The target is a thioesterase from Pseudomonadota, possibly one domain of a larger protein. Its sequence is: MGHMNVMYYINFFDQASCHALSACGYKWTEMGDQNMGFADVKHTVEYKGEQKVGSPIVVESCVTRRGRTSLTLKHRMTNAETGELAATMEVITIHFDLAARKPVPLREDTIELIDSLLVENPED

The starting binder is an antibody Fv: VH: EVQLVESGGGLVKPGGSLRLSCAASGFTFSDSRMHWVRQAPGKGLEWVSSITSRGDSTYYADSVKGRFTISRDNSGNSLFLQMNSLRVEDTAVYYCARVETITRNGNYFDVIANWGQGTLVTVSS VL: QSVLTQTPSASGTPGQRVTISCSGSRSLMRSRQIYWFQQFPGAAPQLLIYRSKRRASGVPARFSGSKSDTSASLAISGLRSEDEAHYYCAAFDSSRFARVFGGGTKVTVL

Computed backbone of the complex, before any changes:
């Protein structure tokens, strides 16, 4: 069994971003129907330790910043058996009108939920 | 100067209806989310309802859901609470409150910052 | 019963430090931020602390907030007679999509 390559890390983090945005009130089925989405504009990934394929991985996510049109997400991947920090990813993503190809404000009905999830200075 | 002035409170019998108004000035009303919060005499604060700045989403406490309706008239800078099927436990001072956005270090934070003086609703036989 | 539980009263003499607690379930408190409101008799509430530890504009430095996984605290150092008021904690409860307030703490200055 080999070690997880970069594609495995990115796949886990991409799924984590979808789940974090869903927790913020952005359901993918509704966004597709409304021609809306999020466009990632920056990823910062730090690889902290190799993991074998099939390792029990947990990704924890939080919102660390809310702007007018944008969110910053932070994902933290750990090995569930050892507690070892495997990788982290910071994502800057922008709420986007896919038809107009333009950033748009975050939906006002999601603001309270986003702010309740927001962690200003996350550890690690 | 932000000002919020509630009106429309009064005495009403159980099962009756009452409509509260809140007149807003000193800020761009149509940019602010708004809340109703109530306080029974001698008791604590209880959130009642909220509405988005454009009025396209409304939210209610379970204790009032189905009986109360929040609305707004952005051209008239006014917030409303229609209260139907009133009960004795709805007796309270009703406050309207404005959400303010604080910007700090590139972050936006929404807070319930500005409150009116309240209007008393008494539900009694 | 309130989702947020506060001690019902606290007291001190001028100059003392008074601490008010606000507690809730671990799930409510873990990621959530606590807000504090001050209410003088016959007046509307006023925002005191937002995001658990940030003072609102104009709030004296003797007021401070803190938060752990299960509780939040408001501390008043150098207690003054004008601090006699009710203090309420508040949070957003996403499971009910509702704002919740604690039951309030009456601070008495002796």

The site is an acidic helix carrying Glu108, Asp109, Glu112 and Asp115, flanked by a basic patch around Arg65 and Arg66 and a loop bearing Leu118 and Glu120. Binder residues are marked HC (heavy chain) or LC (light chain), and unmarked residues belong to the target. Numbering runs sequentially along each chain. Every structure and outcome here is a computed prediction, with no lab measurement behind it.

## Mutant 1

What verdict would you give HC Ser53 to Asp, HC Ser57 to Lys, HC Phe109 to Trp and LC Phe92 to Trp for binding the target?

Result: Very unfavourable; predicted binding drops sharply, and the starting design remains the running best. No reliable pose emerges, so explanations are guesses. HC Ser53 hydrogen-bonds to Glu108, which may repel an aspartate, and Trp may crowd the spot where HC Phe109 rests against Leu118 and Glu120.

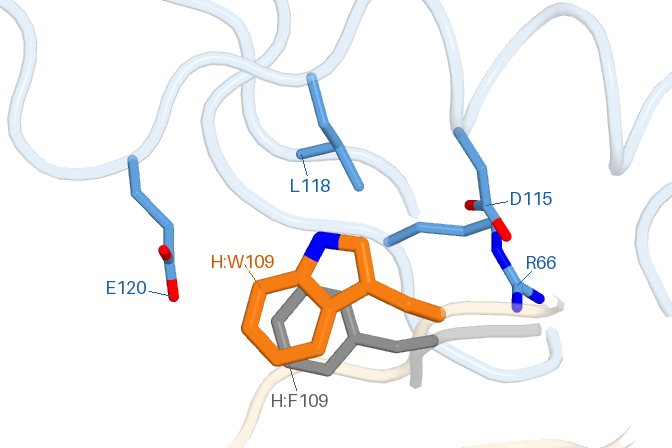
HC Phe109 to Trp near Leu118 and Glu120, with the old side chain gray, the new one orange and target residues blue. Each close-up shows one of several predicted models, with close polar atoms joined by dashes; the text goes by what most predictions agree on, which may be fewer bonds.

## Mutant 2

True or false: compared with the running best, HC Ser53 to Tyr, HC Ser57 to Gly, HC Phe109 to Tyr and LC Phe92 to Tyr change binding very little.

Result: False; predicted binding deteriorates badly. The same positions again yield no dependable pose. Tyrosine may be too bulky to reproduce the short hydrogen bond from HC Ser53 to Glu108, though any of the replacements could be responsible.

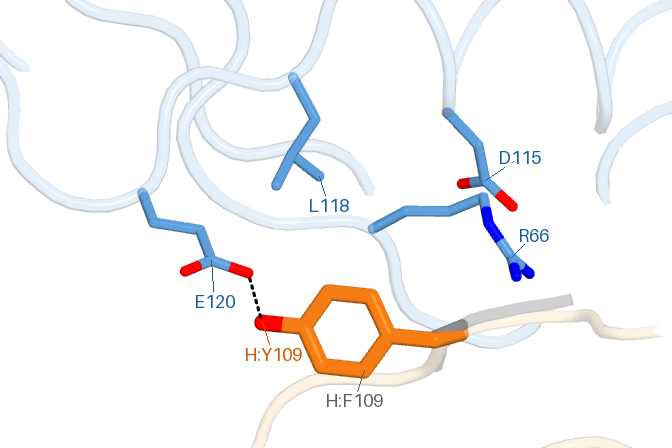
HC Phe109 to Tyr, with Arg66, Asp115, Leu118 and Glu120.

## Mutant 3

Suppose someone swapped in HC Tyr108 to Gln, HC Asp110 to Arg and LC Ser94 to Leu. Would that be an upgrade for binding?

Result: No, a steep predicted downgrade. The antibody cannot be placed with confidence. HC Tyr108 originally lies along Arg66, Gly67 and Arg68, while HC Asp110 forms a salt bridge with Arg66. Reversing that charge plausibly introduces repulsion.

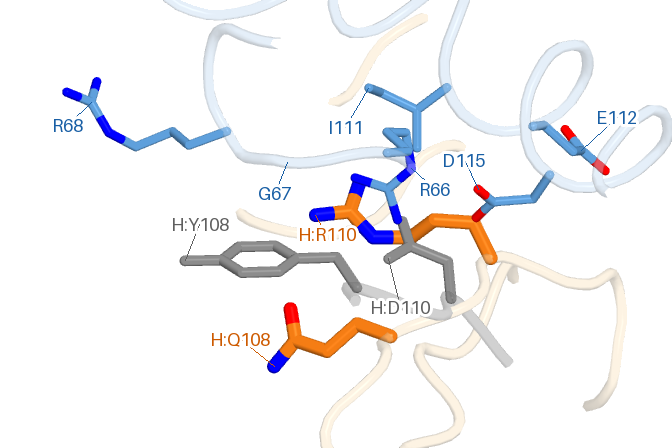
HC Asp110 to Arg and HC Tyr108 to Gln, with Arg66, Arg68, Ile111 and Asp115.

## Mutant 4

Predict the consequence of HC Asp31 to Glu, HC Tyr59 to Arg, HC Asp110 to Gly and LC Ser31 to Thr for target engagement.

Result: Probably much weaker engagement. The modelled pose is uncertain. Most of these positions only graze the target, but HC Asp110 meets Arg66 and Ile111, and glycine offers no side chain to either.

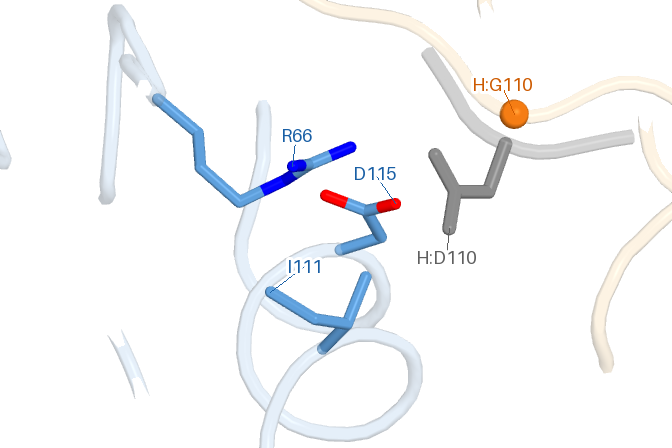
HC Asp110 to Gly, with Arg66, Ile111 and Asp115.

## Mutant 5

What verdict would you give HC Thr52 to Phe, HC Tyr108 to Glu and HC Asp110 to Trp?

Result: Favourable; predicted binding goes up, and this becomes the running best. HC Trp110 lies against Glu108 and Ile111, and removes a negative charge that sat close to Asp115. The salt bridge to Arg66 passes to HC Glu108, which keeps the tyrosine's backbone hydrogen bonds. HC Phe52 touches Glu108 and Asp109 as threonine did, and HC Arg33 gains a salt bridge to Glu108. Moving the acid while adding hydrophobic surface may be what helps.

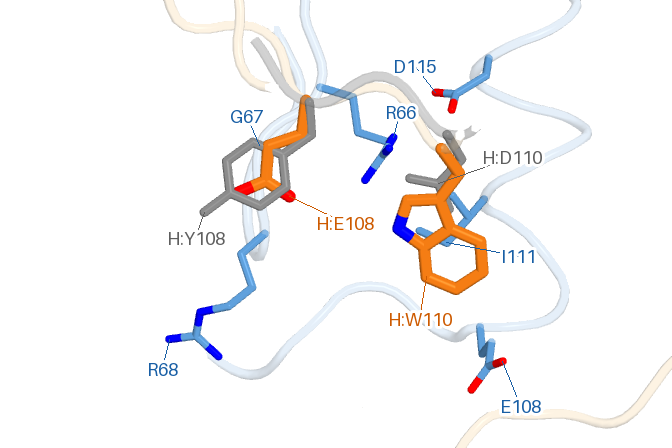
HC Tyr108 to Glu and HC Asp110 to Trp, with Arg66, Glu108, Ile111 and Asp115.

## Mutant 6

True or false: compared with the running best, LC Arg32 to Pro and LC Ser94 to Val change binding very little.

Result: False; predicted binding improves, and both are carried forward. Proline gives up a backbone hydrogen bond to Ser116 but nestles against that residue, perhaps stiffening its own loop. Valine turns a glancing touch on Leu113 into a hydrophobic contact. Nearby, LC Gln33 gains a hydrogen bond to the Glu112 backbone.

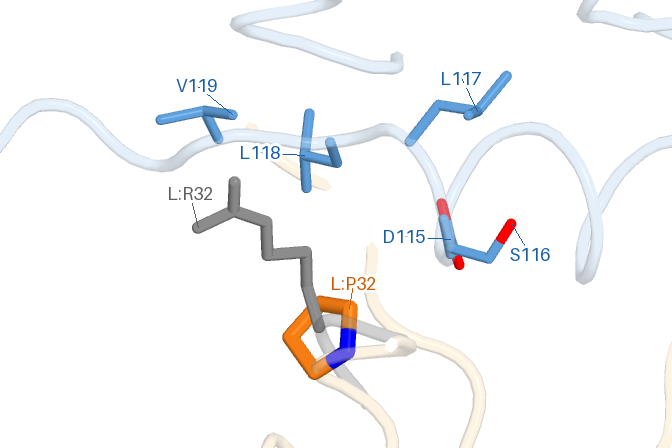
LC Arg32 to Pro, with Asp115, Ser116 and Leu118.

## Mutant 7

Suppose someone swapped in HC Asn107 to Thr, HC Glu108 to Tyr and LC Phe97 to Gly. Would that be an upgrade?

Result: No, a predicted downgrade. Threonine still touches Arg65 but loses asparagine's hydrogen bond to the Arg66 backbone, probably because it is shorter. HC Tyr108 keeps the backbone bonds but has no charge to offer the basic patch. Glycine drops LC Phe97's faint contact with Asp109 and Glu112.

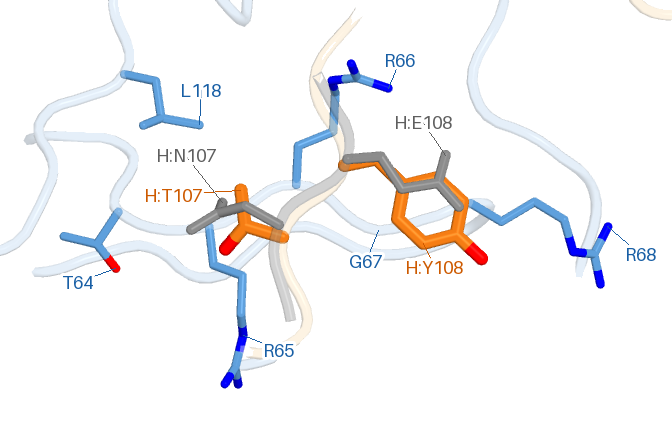
HC Glu108 to Tyr and HC Asn107 to Thr, with Arg65, Arg66 and Arg68.

## Mutant 8

Predict the consequence of HC Phe52 to Thr, HC Asn107 to Thr, HC Trp110 to Asn and LC Ser52 to Ala for target engagement.

Result: Probably weaker engagement. HC Asn110 only brushes the target where tryptophan covered Glu108 and Ile111. HC Thr52 no longer reaches Asp109, and HC Thr107 again misses the Arg66 backbone. LC Ala52, like serine, makes no lasting contact. The smaller heavy-chain side chains seem to leave the interface underfilled.

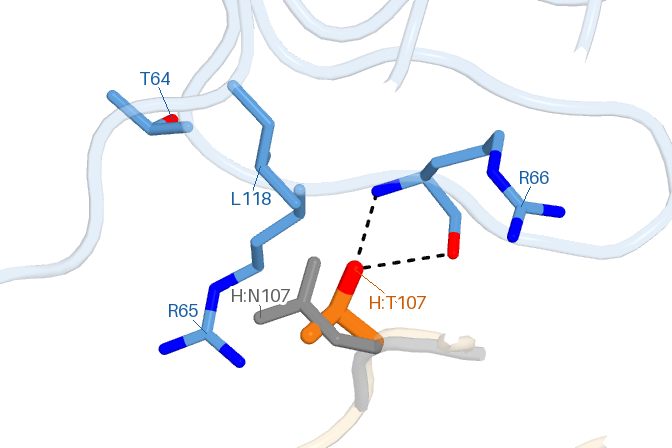
HC Asn107 to Thr, with Thr64, Arg65, Arg66 and Leu118.

## Mutant 9

What verdict would you give HC Arg33 to Lys, HC Phe109 to Met, LC Ser31 to Thr and LC Pro32 to Tyr?

Result: Very unfavourable; predicted binding falls a long way. HC Arg33 bridges Glu108 and Glu112, whereas lysine holds only Glu112, probably for want of arginine's broad charged head. Methionine loses the ring's contact with Leu118 and Glu120. LC Tyr32 stays against Ser116, but LC Thr31 only skims it.

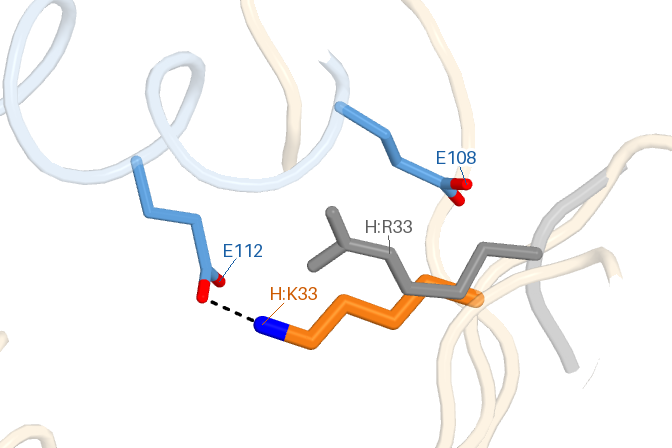
HC Arg33 to Lys, with Glu108 and Glu112.

## Mutant 10

True or false: compared with the running best, HC Phe52 to Thr, HC Trp110 to Asp, LC Met29 to Ile and LC Pro32 to Gly change binding very little.

Result: False; predicted binding deteriorates. The pose shifts. HC Asp110 regains the Arg66 salt bridge, but sits near the like-charged Asp115 and loses tryptophan's contact with Glu108 and Ile111. HC Thr52 lets go of Asp109, LC Gly32 bonds to the Ser116 backbone, and LC Ile29 stays out of contact. The recovered bonds apparently do not repay the losses.

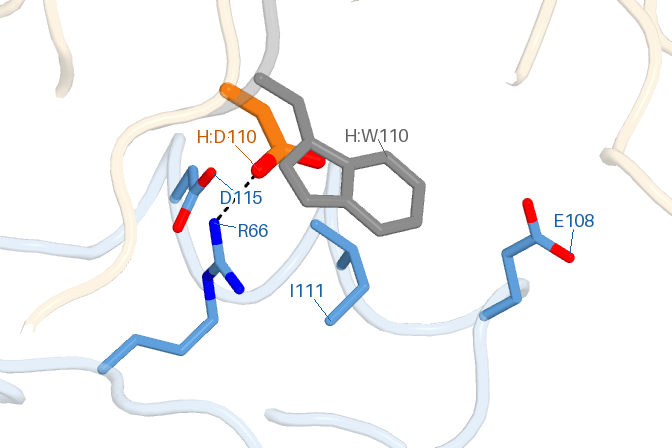
HC Trp110 to Asp, with Arg66, Glu108, Ile111 and Asp115.

## Mutant 11

Suppose someone swapped in HC Arg104 to Lys, LC Phe92 to Tyr and LC Phe97 to Ser. Would that be an upgrade?

Result: No, more of a wash in the prediction, so the running best stands. HC Lys104 loses arginine's salt bridge to Glu120, LC Ser97 loses a faint touch on the helix, and LC Tyr92 meets Glu112 as before. The lost contacts may be peripheral, or offset by new ones from HC Glu108 to Arg66 and LC Gln33 to Glu112.

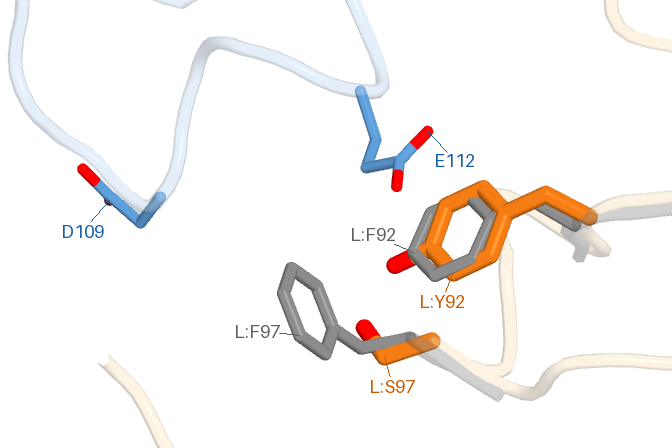
LC Phe92 to Tyr and LC Phe97 to Ser, with Asp109 and Glu112.

## Mutant 12

Predict the consequence of HC Phe109 to Asp, LC Gln33 to His, LC Arg51 to Lys and LC Arg99 to Lys for target engagement.

Result: Probably weaker engagement. LC Arg51 bonds to the Asp115 and Leu118 backbones and pairs with Glu120, and lysine keeps none of those bonds. LC Lys99 loses the Glu112 salt bridge, LC His33 loses the bond to the Glu112 backbone, and HC Asp109 leaves Leu118 and Glu120. Positive charge alone seems not to replace arginine's reach and hydrogen bonding.

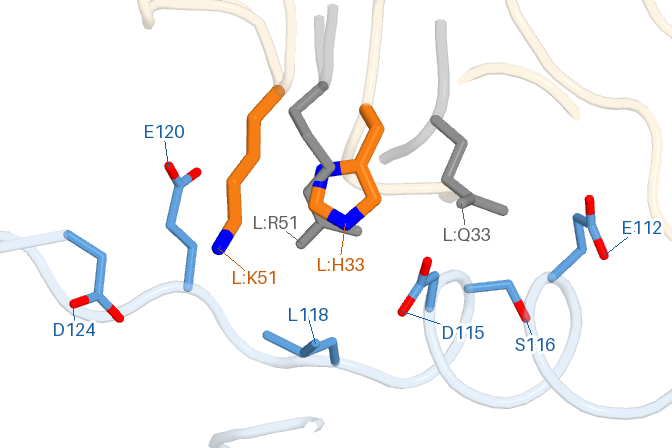
LC Gln33 to His and LC Arg51 to Lys, with Glu112, Asp115, Leu118 and Glu120.

## Mutant 13

What verdict would you give HC Phe52 to Leu, HC Ser53 to Gly and HC Asn107 to His?

Result: Unfavourable; predicted binding goes down. Leucine preserves the contacts with Glu108 and Asp109. Glycine keeps its backbone bond to Glu108 but lacks serine's hydroxyl, and histidine touches Arg65 without bonding to Arg66. The missing hydrogen bonds are a plausible cost.

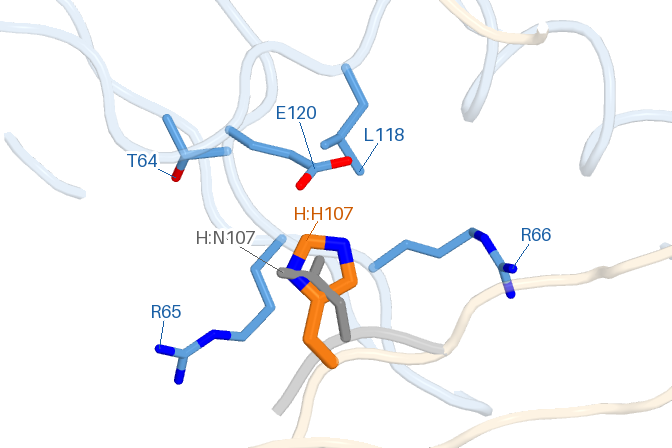
HC Asn107 to His, with Arg65, Arg66, Leu118 and Glu120.

## Mutant 14

True or false: compared with the running best, HC Ser53 to Thr, HC Asn107 to Tyr, LC Ser31 to Asn and LC Phe92 to Gln change binding very little.

Result: False; predicted binding improves, making this the running best. HC Tyr107 also gives up the Arg66 bond, but hydrogen-bonds to Arg65, Asp124 and the Asn121 backbone while lying against Leu118 and Glu120. HC Thr53 keeps serine's bonds to Glu108 and fits more snugly. LC Asn31 and LC Gln92 maintain contact with Ser116 and Glu112, respectively. Tyrosine's reach is the most visible change, though its contribution is not isolated.

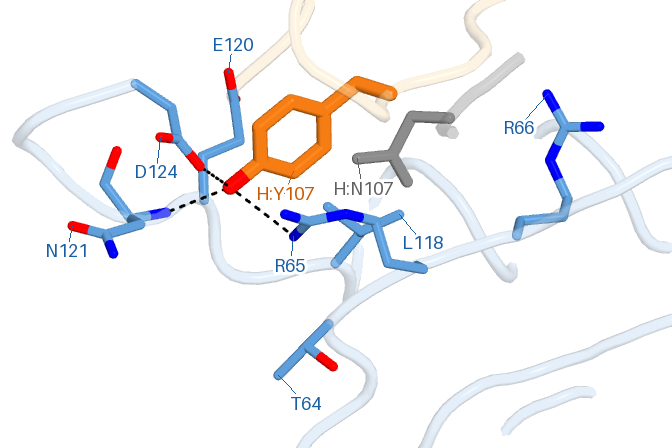
HC Asn107 to Tyr, with Arg65, Leu118, Glu120, Asn121 and Asp124.

## Mutant 15

Suppose someone swapped in LC Asn31 to Ile and LC Arg99 to Lys. Would that be an upgrade?

Result: No, a large predicted downgrade. Isoleucine still touches Ser116, and this time lysine keeps the Glu112 salt bridge. Farther away, HC Gly106 and HC Tyr107 lose hydrogen bonds to Arg65. The local contacts do not explain so large a drop.

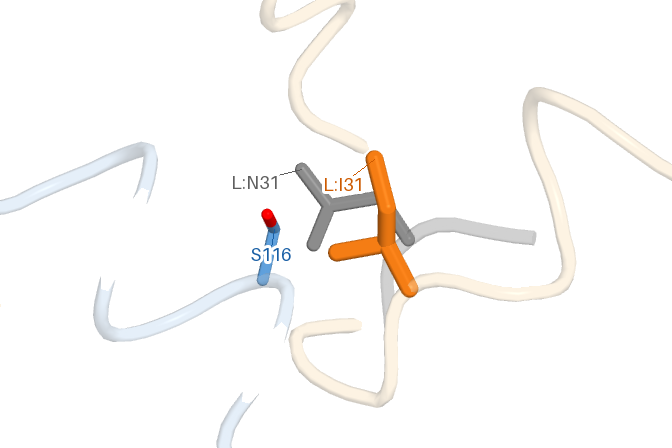
LC Asn31 to Ile, with Ser116.

## Mutant 16

Predict the consequence of HC Tyr107 to Phe and LC Asn31 to Glu for target engagement.

Result: Probably much weaker engagement. Without the hydroxyl, HC Phe107 loses the bonds to Arg65, Asn121 and Asp124 and touches only Glu120, suggesting that the polar tip anchors the ring. LC Glu31 also leaves Ser116, perhaps repelled by the acidic helix, so either replacement could be at fault.

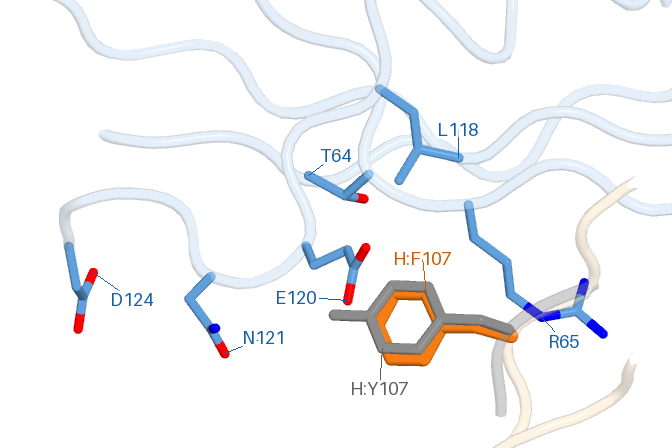
HC Tyr107 to Phe, with Arg65, Glu120, Asn121 and Asp124.

## Mutant 17

What verdict would you give LC Asn31 to Leu, LC Arg54 to His, LC Gln92 to Met and LC Phe97 to Tyr?

Result: Very unfavourable; predicted binding goes down heavily. Histidine reduces the Glu120 salt bridge to a hydrogen bond, and LC Tyr97 loosens the contact with Asp109. Leucine and methionine still meet Ser116 and Glu112, respectively. Elsewhere, HC Tyr107 releases Asp124 and HC Glu108 loses its Arg66 salt bridge, so the cost may be spread across the interface.

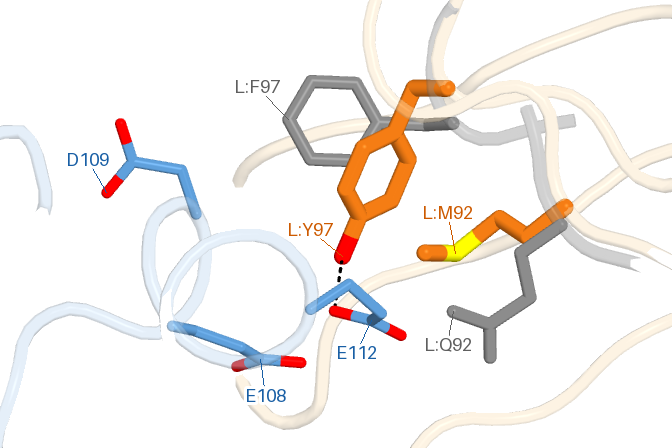
LC Phe97 to Tyr and LC Gln92 to Met, with Glu108, Asp109 and Glu112.

## What this target wants

The best design overall is mutant 14, which also carries the replacements from mutants 5 and 6. It is predicted to bind far better than the start, with a confidently modelled interface. Its sequence is: VH: EVQLVESGGGLVKPGGSLRLSCAASGFTFSDSRMHWVRQAPGKGLEWVSSIFTRGDSTYYADSVKGRFTISRDNSGNSLFLQMNSLRVEDTAVYYCARVETITRNGYEFWVIANWGQGTLVTVSS VL: QSVLTQTPSASGTPGQRVTISCSGSRSLMRNPQIYWFQQFPGAAPQLLIYRSKRRASGVPARFSGSKSDTSASLAISGLRSEDEAHYYCAAQDVSRFARVFGGGTKVTVL

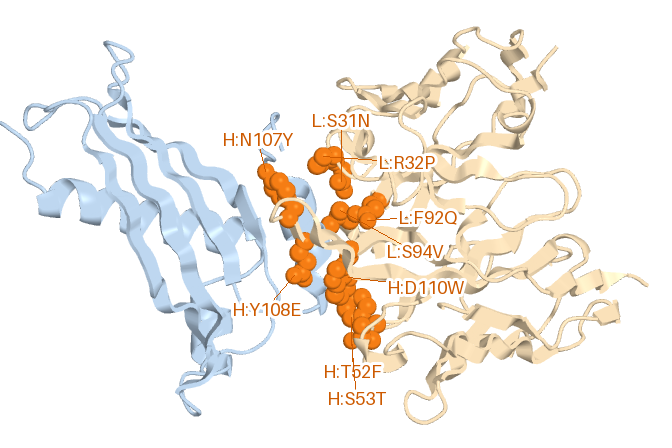
The whole final complex, with the target pale blue, the binder pale orange and side chains that differ from the start as orange spheres.

The predictions favor arginines facing the target's acids: HC Arg33 at Glu108 and Glu112, LC Arg99 at Glu112, and LC Arg51 and LC Arg54 at Glu120. In the third heavy-chain loop, they favor HC Tyr107 reaching from Arg65 to Asp124, acidic HC Glu108 beside Arg66, HC Phe109 against Leu118 and HC Trp110 over Ile111.

Along the helix, the preferred set is a large hydrophobic residue at HC 52, a small hydroxyl-bearing one at HC 53, a small neutral polar one at LC 31, and compact LC Pro32 and LC Val94 against Ser116 and Leu113. LC 92 appears more tolerant, accommodating Phe, Tyr or Gln.

The predictions discourage replacing those arginines, even with lysine, as well as changing HC Phe109, removing the HC Tyr107 hydroxyl, putting a small or charged residue at HC 110, or putting a hydrophobic or acidic one at LC 31. Every replacement came with others, so these preferences are inferences from combinations.